Interviewer: The target is a small CPxCG-related zinc finger protein from Halobacteria: MANANAPDDIDWDEAARMELEPDAIHESNDGYFFDCPECGSPATIENIIEEGRCNGYLNEQVEGVDFDVENVSCSARLQLEMAYTSDPESET

The starting binder is a nanobody, numbered sequentially rather than by an antibody scheme: QVQLQESGGGLVQPGGSLRLSCAASGRTEFITLMSWFRQAPGKEREFVAVANKGATRRFYADSVQGRFTVSRDDAKNTVYLQMNSLKPEDTAVYYCAIIRNDLNGNPELYWGQGTQVTVSS

Co-folded model of the target and the binder:
């Protein structure tokens, strides 16, 4: 399902698209996630649906180091797309 | 709980080359940034280089641009620093630093113990 709450100023027609293969899905004790295609930070389905973001923009909150914020943060915006078919012969 | 092990430092003549390595172990899932810093005696620690996961984005301090190259082997959770055309002002303790950014969005910074690089005749 497309994220209907994504910011309206994003031109999704020009977005890079990728298929999610099963081996791109990672499991941890805290749940399942994907690698952000821009920065490699974790992205969950929930984060993408609710915020359109991976966790990479949060890297700028790290204390004790003087990074240039544009070099460590992530501006990627993410959308999930679902497509489906059904068997027309199933009448239940 | 990430442990960092640096190696590759040493004594080299001006114009020479060294390659530093830093291998991460422990809770290595969610390591998103791997970086190098250095600290010369009597100076503040300064940024040298950083690479994101997959090393598709790499950034360098102006003082090392064109001479140093950062790279990663993510299968080994290891970051490298290739240092070419070394100058005496590159003499410092070099530190590996990584950022771990988990699913809860709590980024954490981890440092290695440092490795000495000395550039002198």
């Amino acid at each position: 399902m497309a994220n209907a709450n994504a910011p309206d100023d994003i031109d999704w027609d020009e977005a890079a698209r990728m298929e999610l293969e099963p081996d791109a899905i990672h499991e941890s004790n805290d749940g399942y996630f994907f690698d952000c295609p821009e920065c490699g930070s974790p992205a969950t389905i929930e984060n993408i649906i609710e915020e359109g973001r991976c966790n990479g923009y949060l890297n700028e909150q790290v204390e004790g180091v003087d990074f240039d914020v544009e070099n460590v943060s992530c501006s990627a915006r993410l959308q999930l797309e679902m497509a489906y078919t059904s068997d027309p012969e199933s009448e239940t | 709980q990430v442990q960092l092990q640096e190696s590759g430092g040493g004594l080299v003549q001006p114009g020479g080359s060294l390659r530093l390595s830093c291998a991460a172990s422990g809770r290595t899932e969610f390591i998103t940034l791997m970086s190098w810093f250095r600290q010369a005696p009597g100076k503040e620690r300064e940024f040298v280089a950083v690479a994101n996961k997959g090393a598709t984005r790499r950034f360098y301090a102006d003082s090392v641009q064109g001479r140093f190259t950062v790279s990663r082997d993510d299968a080994k959770n290891t970051v490298y620093l290739q240092m070419n055309s070394l100058k005496p002002e590159d003499t410092a303790v070099y530190y590996c630093a990584i950022i771990r950014n988990d699913l809860n969005g709590n980024p954490e910074l981890y440092w290695g113990q440092g490795t000495q690089v000395t550039v002198s005749s």

Where do they meet?

Designer: Nanobody CDR1 and CDR3 reach target Phe33 and Pro42, and CDR3 continues along helical Asn55, Leu58 and Asn59. Framework aromatics cover target Val65 and Phe67, while CDR2 lies near Gly40 and Asn71. Every structure and outcome here is computed, not measured.

Interviewer: All swaps are in the nanobody, beginning with Val50Ala + Asn52Leu + Phe59Arg + Asn101His. The old residues respectively touch target Phe67, graze Glu38 and Cys39, contact Asn71, and hydrogen-bond to Asn55 and Asn59.

Designer: This design is predicted to weaken binding and has no reliable pose. Histidine may fit the helix less well than asparagine, but the swaps cannot be separated.

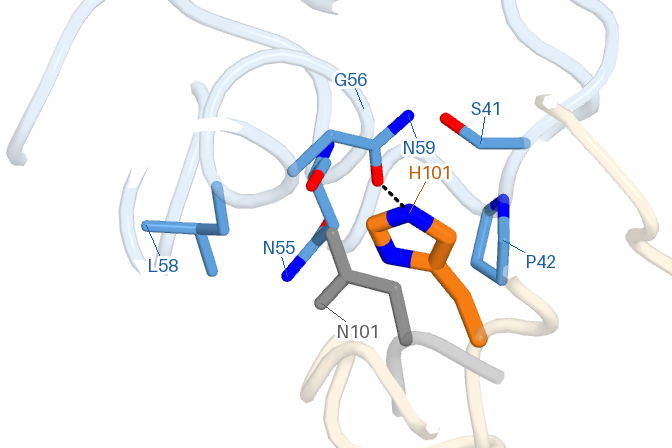
Asn101His near target Asn55 and Asn59, with the old side chain gray, the new one orange and target residues blue. Only one of the repeated predictions is pictured each time, with dashes for its possible hydrogen bonds; the text goes by what most predictions agree on, which may be fewer bonds.

Interviewer: Back on the starting design, what about Leu33Gly + Phe59Pro + Asn101Tyr + Leu103Trp? Leu33 touches target Asn59 and Val72, Leu103 lies against Phe33, Pro42 and their neighbors, and the other two contact Asn71 and the helix.

Designer: Binding is predicted to weaken, with the placement uncertain. Glycine removes packing, proline can disrupt a strand, and the large rings may crowd the target.

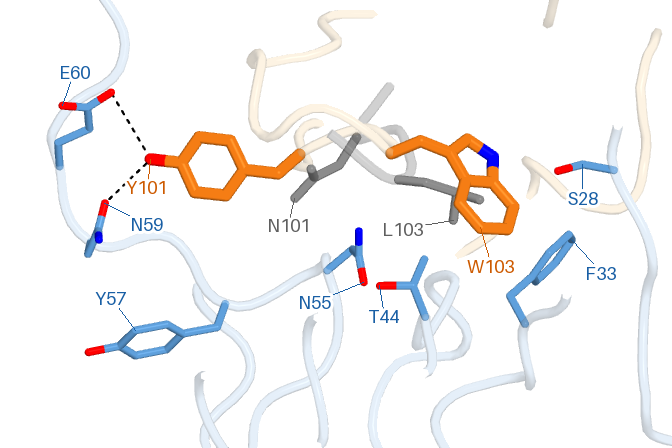
Leu103Trp and Asn101Tyr with target Phe33, Thr44, Asn55 and Asn59.

Interviewer: And Phe30Leu + Asn52Val + Phe59Val + Asn101Val? Phe30 rests on target Phe33 and Pro42, and the others have the contacts already described.

Designer: Predicted binding is about unchanged, so the starting design stays. Leu30 keeps both partners and Val52 reaches target Val72, while Val59 only brushes Asn71. Val101 loses the bond to target Asn59 but keeps a backbone bond to Asn55 and touches Leu58. Gains and losses may cancel.

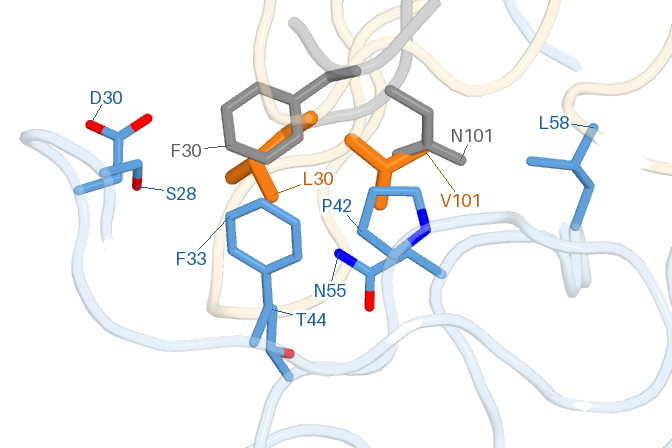
Phe30Leu and Asn101Val with target Phe33, Pro42, Asn55 and Leu58.

Interviewer: What of Phe30Tyr + Asn101Gln, again at the contacts with target Phe33 and with the helix?

Designer: The pair is predicted to weaken binding, and no clear pose emerges. Both side chains grow, whereas leucine and valine are tolerated, so space may be tight at one or both positions.

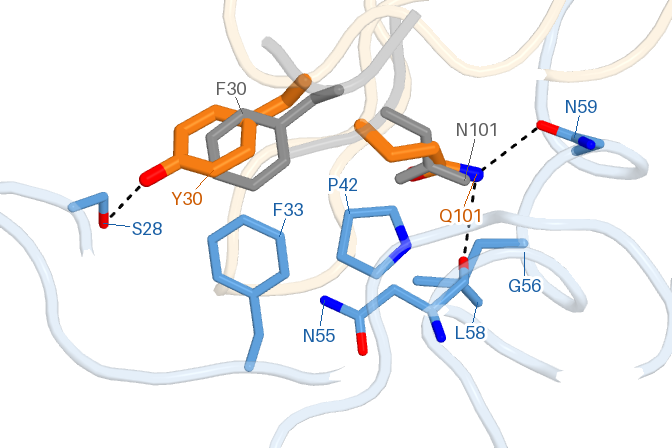
Asn101Gln and Phe30Tyr with target Phe33, Pro42, Asn55 and Asn59.

Interviewer: Consider Lys53Thr + Phe59His + Asp102Thr + Pro107Thr. Lys53 forms a salt bridge with target Asp35, Phe59 touches Asn71, Asp102's backbone bonds to Asn55, and Pro107 meets Leu58 and Val62.

Designer: Weaker binding is predicted, without a dependable complex. Losing a positive charge against this acidic target could hurt, as could making nonpolar contacts more polar.

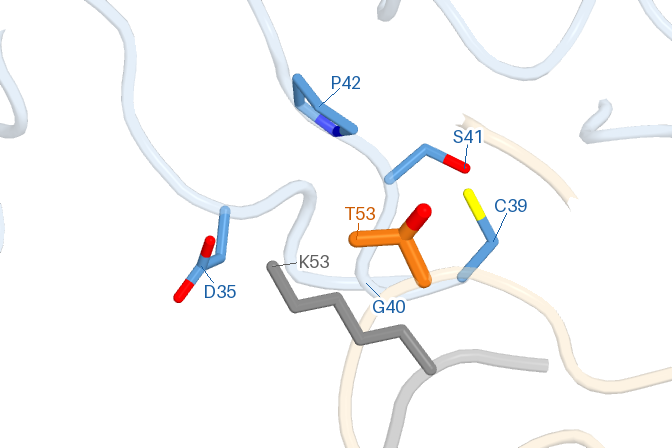
Lys53Thr beside target Asp35 and Gly40.

Interviewer: How about Val50Leu + Pro107Leu? Val50 sits on target Phe67, and Pro107 on Leu58 and Val62.

Designer: These are predicted to strengthen binding, giving the best design so far. Leu50 shifts to target Asn71 and Val72, and Leu107 adds Asn59 and Gln61 to proline's contacts. Longer nonpolar side chains probably fill the interface better, though neither is isolated.

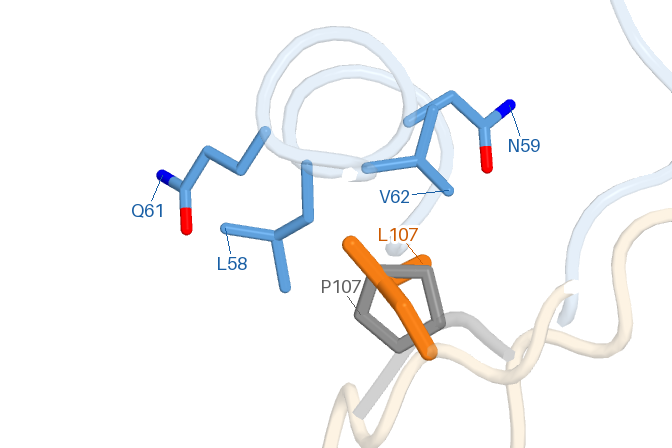
Pro107Leu with target Leu58, Asn59, Gln61 and Val62.

Interviewer: On that design comes Ser35Glu + Arg57Gln + Leu107Tyr + Leu109Asp. Ser35 touches target Phe67, Arg57 now pairs with Glu38, Leu107 lines the helix, and Leu109 meets Gly64 and Val65.

Designer: Binding is predicted to weaken sharply, and the pose is unresolved. A salt bridge goes and acids arrive beside hydrophobic residues on a negatively charged target, both plausible penalties.

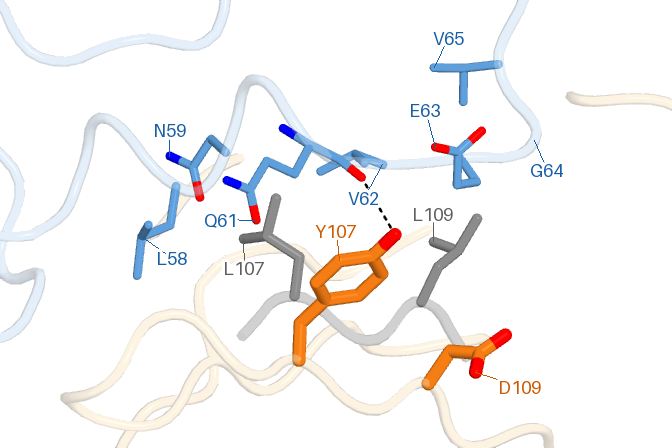
Leu107Tyr and Leu109Asp with target Leu58, Val62 and Val65.

Interviewer: Suppose instead Leu50Asn + Arg57Phe, where leucine touches target Asn71 and Val72 and arginine pairs with Glu38.

Designer: That is also predicted to weaken binding, with no trustworthy placement. Asparagine likely suits the nonpolar patch poorly, and phenylalanine cannot complement glutamate's charge.

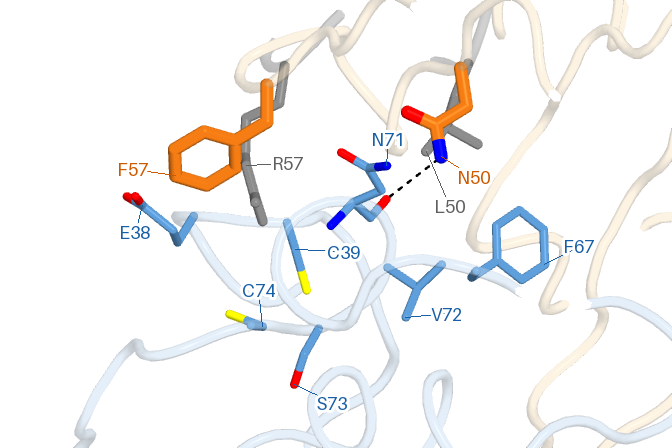
Leu50Asn and Arg57Phe with target Glu38, Phe67, Asn71 and Val72.

Interviewer: What about Leu50Ile + Arg100Ile + Leu103Pro + Asn104Gln? Leu50 meets target Asn71 and Val72, Arg100 has no stable partner, Leu103 covers the patch around Phe33 and Pro42, and Asn104 grazes Asn55.

Designer: The set is predicted to strengthen binding and becomes the best design so far. Ile50 contacts target Phe67, while Ile100 still lacks a steady partner. Pro103 touches less but keeps target Phe33, Pro42 and a backbone bond to Asn55, and Gln104 hydrogen-bonds to Asp30. That bond or a stiffer loop may help, though the credit is shared.

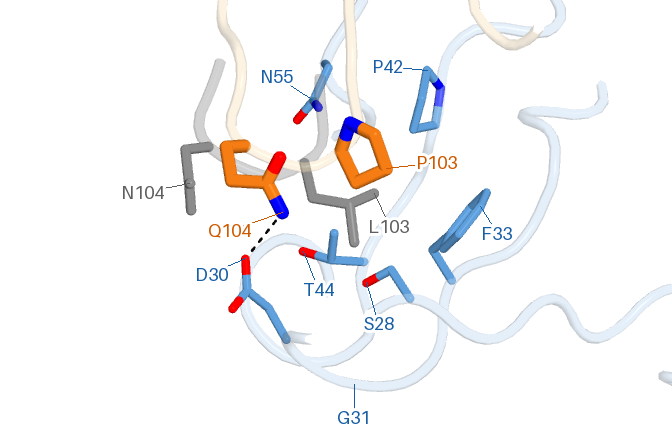
Leu103Pro and Asn104Gln with target Asp30, Phe33, Pro42 and Asn55.

Interviewer: And Asp102Thr alone on that design? Aspartate bonds to target Asn55 through its backbone.

Designer: Predicted binding holds about level, and the swap is not kept. Threonine makes the same bond, which needs no particular side chain.

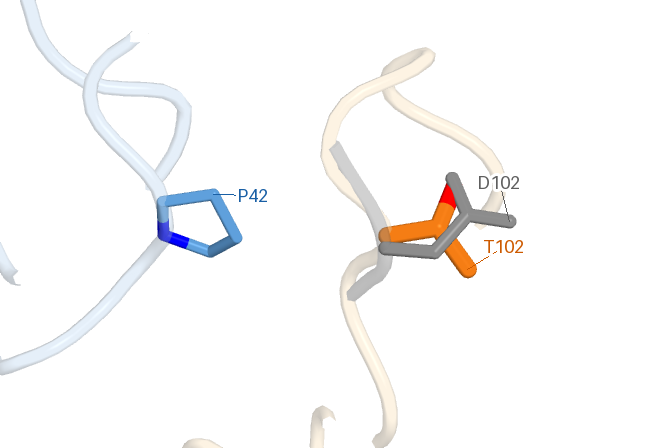
Asp102Thr near target Pro42.

Interviewer: Take Phe30Ala + Asp102Tyr, with Phe30 against target Phe33 and Asp102 bonded to Asn55.

Designer: Together they are predicted to weaken binding. Tyr102 preserves the backbone bond, but Ala30 has no lasting contact. Lost hydrophobic cover is the likelier cause, although tyrosine may contribute.

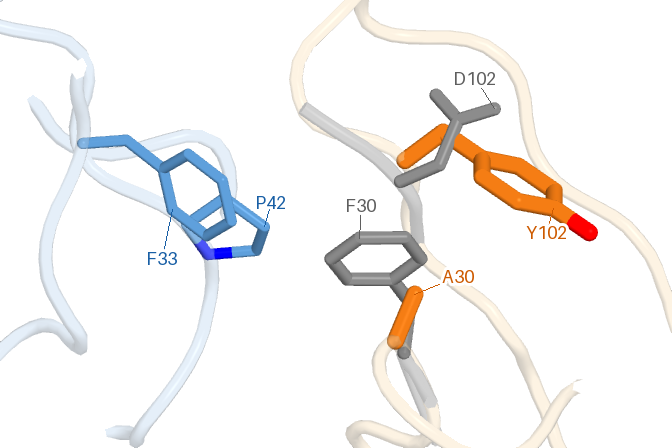
Asp102Tyr and Phe30Ala with target Phe33 and Pro42.

Interviewer: What happens with Asn52Val + Arg57Tyr? Asn52 now bonds to the backbone of target Glu38 and touches Cys39, while Arg57 pairs with Glu38's charge.

Designer: Binding is expected to weaken. Val52 only skims target Cys39 and Val72, and Tyr57 offers Glu38 a neutral hydrogen bond. Valine is tolerated in an earlier combination, so I suspect the lost salt bridge, though Asn52's bond goes too.

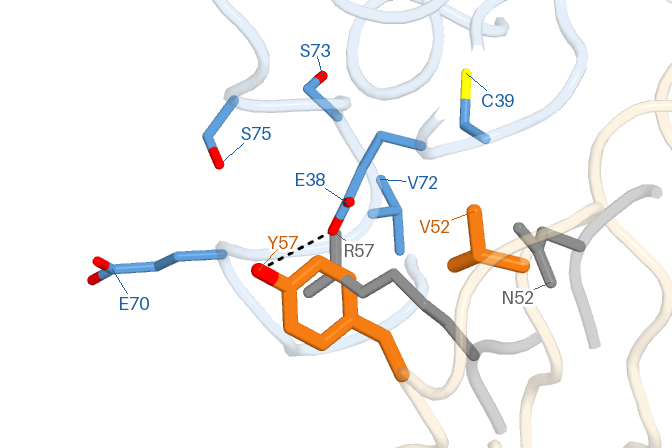
Arg57Tyr and Asn52Val with target Glu38, Cys39 and Val72.

Interviewer: Then there is Leu33Tyr + Ile99Leu + Gly105Leu + Leu107Pro. The old residues respectively touch target Asn59 and Val72, contact Val62 and Phe67, graze Asn55 and Leu58, and meet Leu58 and Gln61.

Designer: A large weakening of binding is predicted, with no settled pose. Tyrosine may crowd the interface, replacing glycine may strain CDR3, and proline reverses part of an earlier gain.

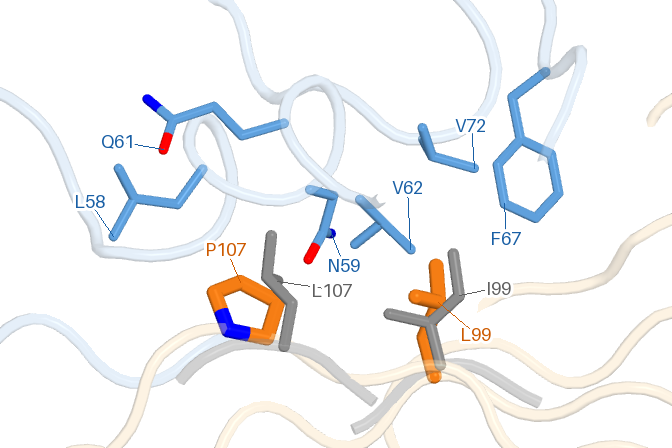
Leu107Pro and Ile99Leu with target Leu58, Gln61, Val62 and Phe67.

Interviewer: And Asp102Phe + Pro103Ala? Both backbones bond to target Asn55, and proline also rests on Phe33 and Pro42.

Designer: These are predicted to weaken binding greatly, leaving the complex ill defined. Alanine offers less packing and rigidity, and an aromatic at 102 again accompanies a loss, so either could be responsible.

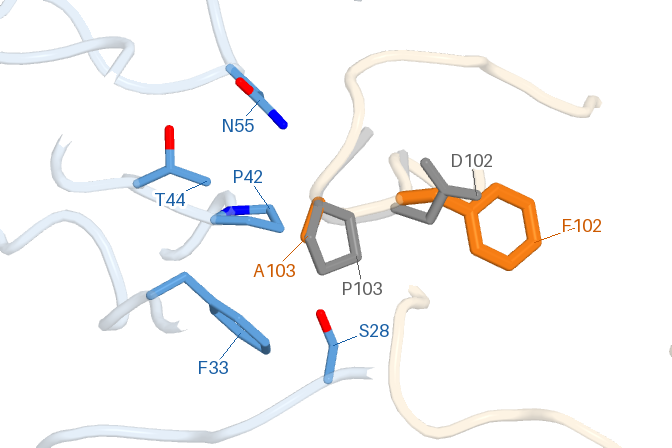
Pro103Ala and Asp102Phe with target Phe33, Pro42 and Asn55.

Interviewer: How does Asn52His + Asp102Thr fare? Asn52 contacts target Glu38 and Cys39, and Asp102 bonds to Asn55.

Designer: It is predicted to strengthen binding, making it the best design so far. His52 lies against target Cys39 and Val72 and bonds to Asn71's backbone, while Thr102 keeps the existing bond. Since threonine alone changes little, histidine probably supplies the gain, its ring both packing and hydrogen-bonding.

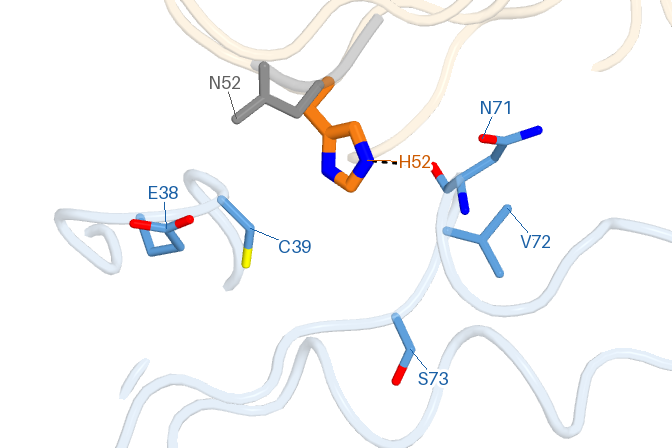
Asn52His with target Glu38, Cys39, Asn71 and Val72.

Interviewer: Building on that, what about Leu33Val? Leucine touches target Asn59 and Val72.

Designer: The swap is predicted to strengthen binding and is carried forward. Val33 hardly reaches target Asn59, and Lys53 loses its salt bridge to Asp35. However, binder Ser35 and Phe47 regain target Phe67, and Ile50 adds Asn71. The smaller side chain may let its neighbors settle closer.

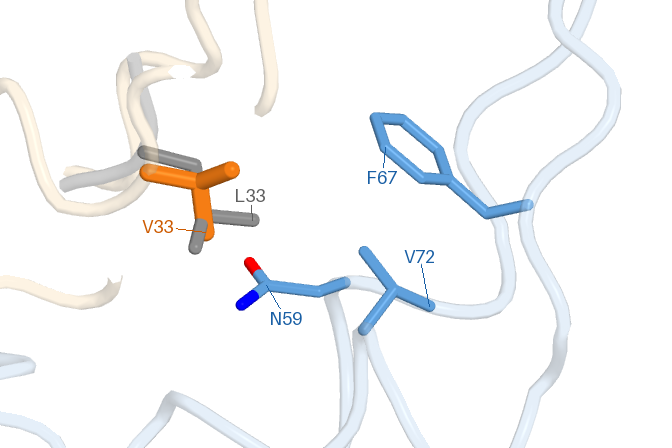
Leu33Val with target Asn59, Phe67 and Val72.

Interviewer: And Ile99Phe, where isoleucine contacts target Asn59, Val62 and Phe67?

Designer: It is predicted to weaken binding, so isoleucine stays. Phe99 keeps those partners and adds target Val72, while binder Leu107 trades target Gln61 for Asn59. The contacts do not explain the loss, though crowding is possible.

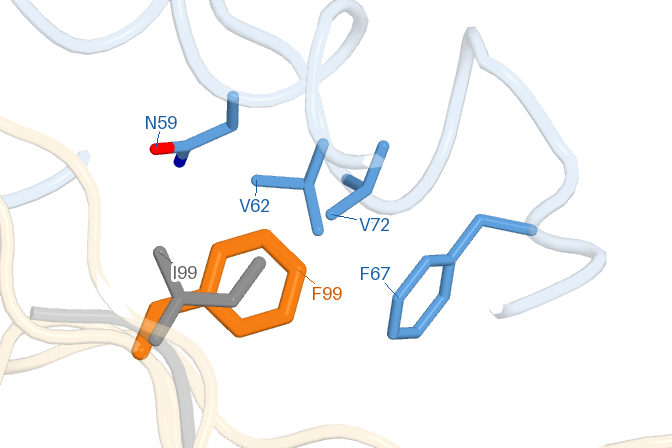
Ile99Phe with target Asn59, Val62, Phe67 and Val72.

Interviewer: Which design is best overall?

Designer: The one combining Leu33Val + Val50Ile + Asn52His + Arg100Ile + Asp102Thr + Leu103Pro + Asn104Gln + Pro107Leu. It has a confident modelled interface and is predicted to bind far more strongly than the start: QVQLQESGGGLVQPGGSLRLSCAASGRTEFITVMSWFRQAPGKEREFVAIAHKGATRRFYADSVQGRFTVSRDDAKNTVYLQMNSLKPEDTAVYYCAIIINTPQGNLELYWGQGTQVTVSS

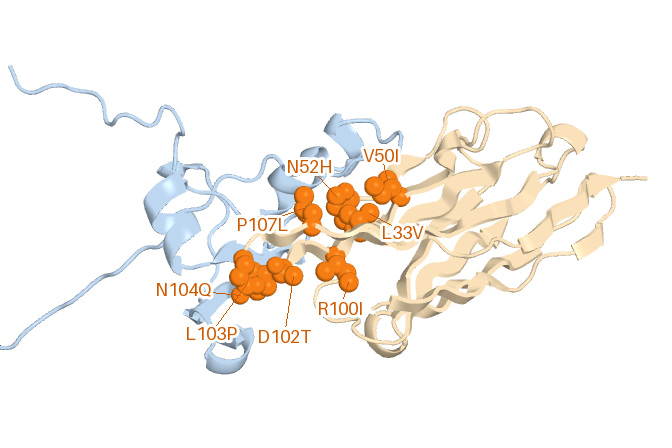
The whole final complex, with the target pale blue, the binder pale orange and side chains that differ from the start as orange spheres.

Interviewer: So what does this target want from a binder?

Designer: The predictions favor well-fitted nonpolar cover. Binder Phe37, Phe47, Ile50, Ile99, Leu109 and Trp111 surround target Val62, Val65 and Phe67, with a small valine at binder position 33. Binder Leu107 lies along the helix, and Phe30 and Pro103 cover target Phe33 and Pro42.

They also favor specific polar partners: binder Arg57 for target Glu38, His52 for Asn71's backbone, compact Asn101 for Asn55 and Asn59, and Gln104 for Asp30. Binder positions 102 and 103 hold target Asn55 through their backbones.

They disfavor phenylalanine at binder position 99. Less certainly, because these swaps come in groups, they argue against losing Arg57, placing acids beside the hydrophobic patch, shrinking 30 or 103 to alanine, and adding bulk at 33, 101 or 102.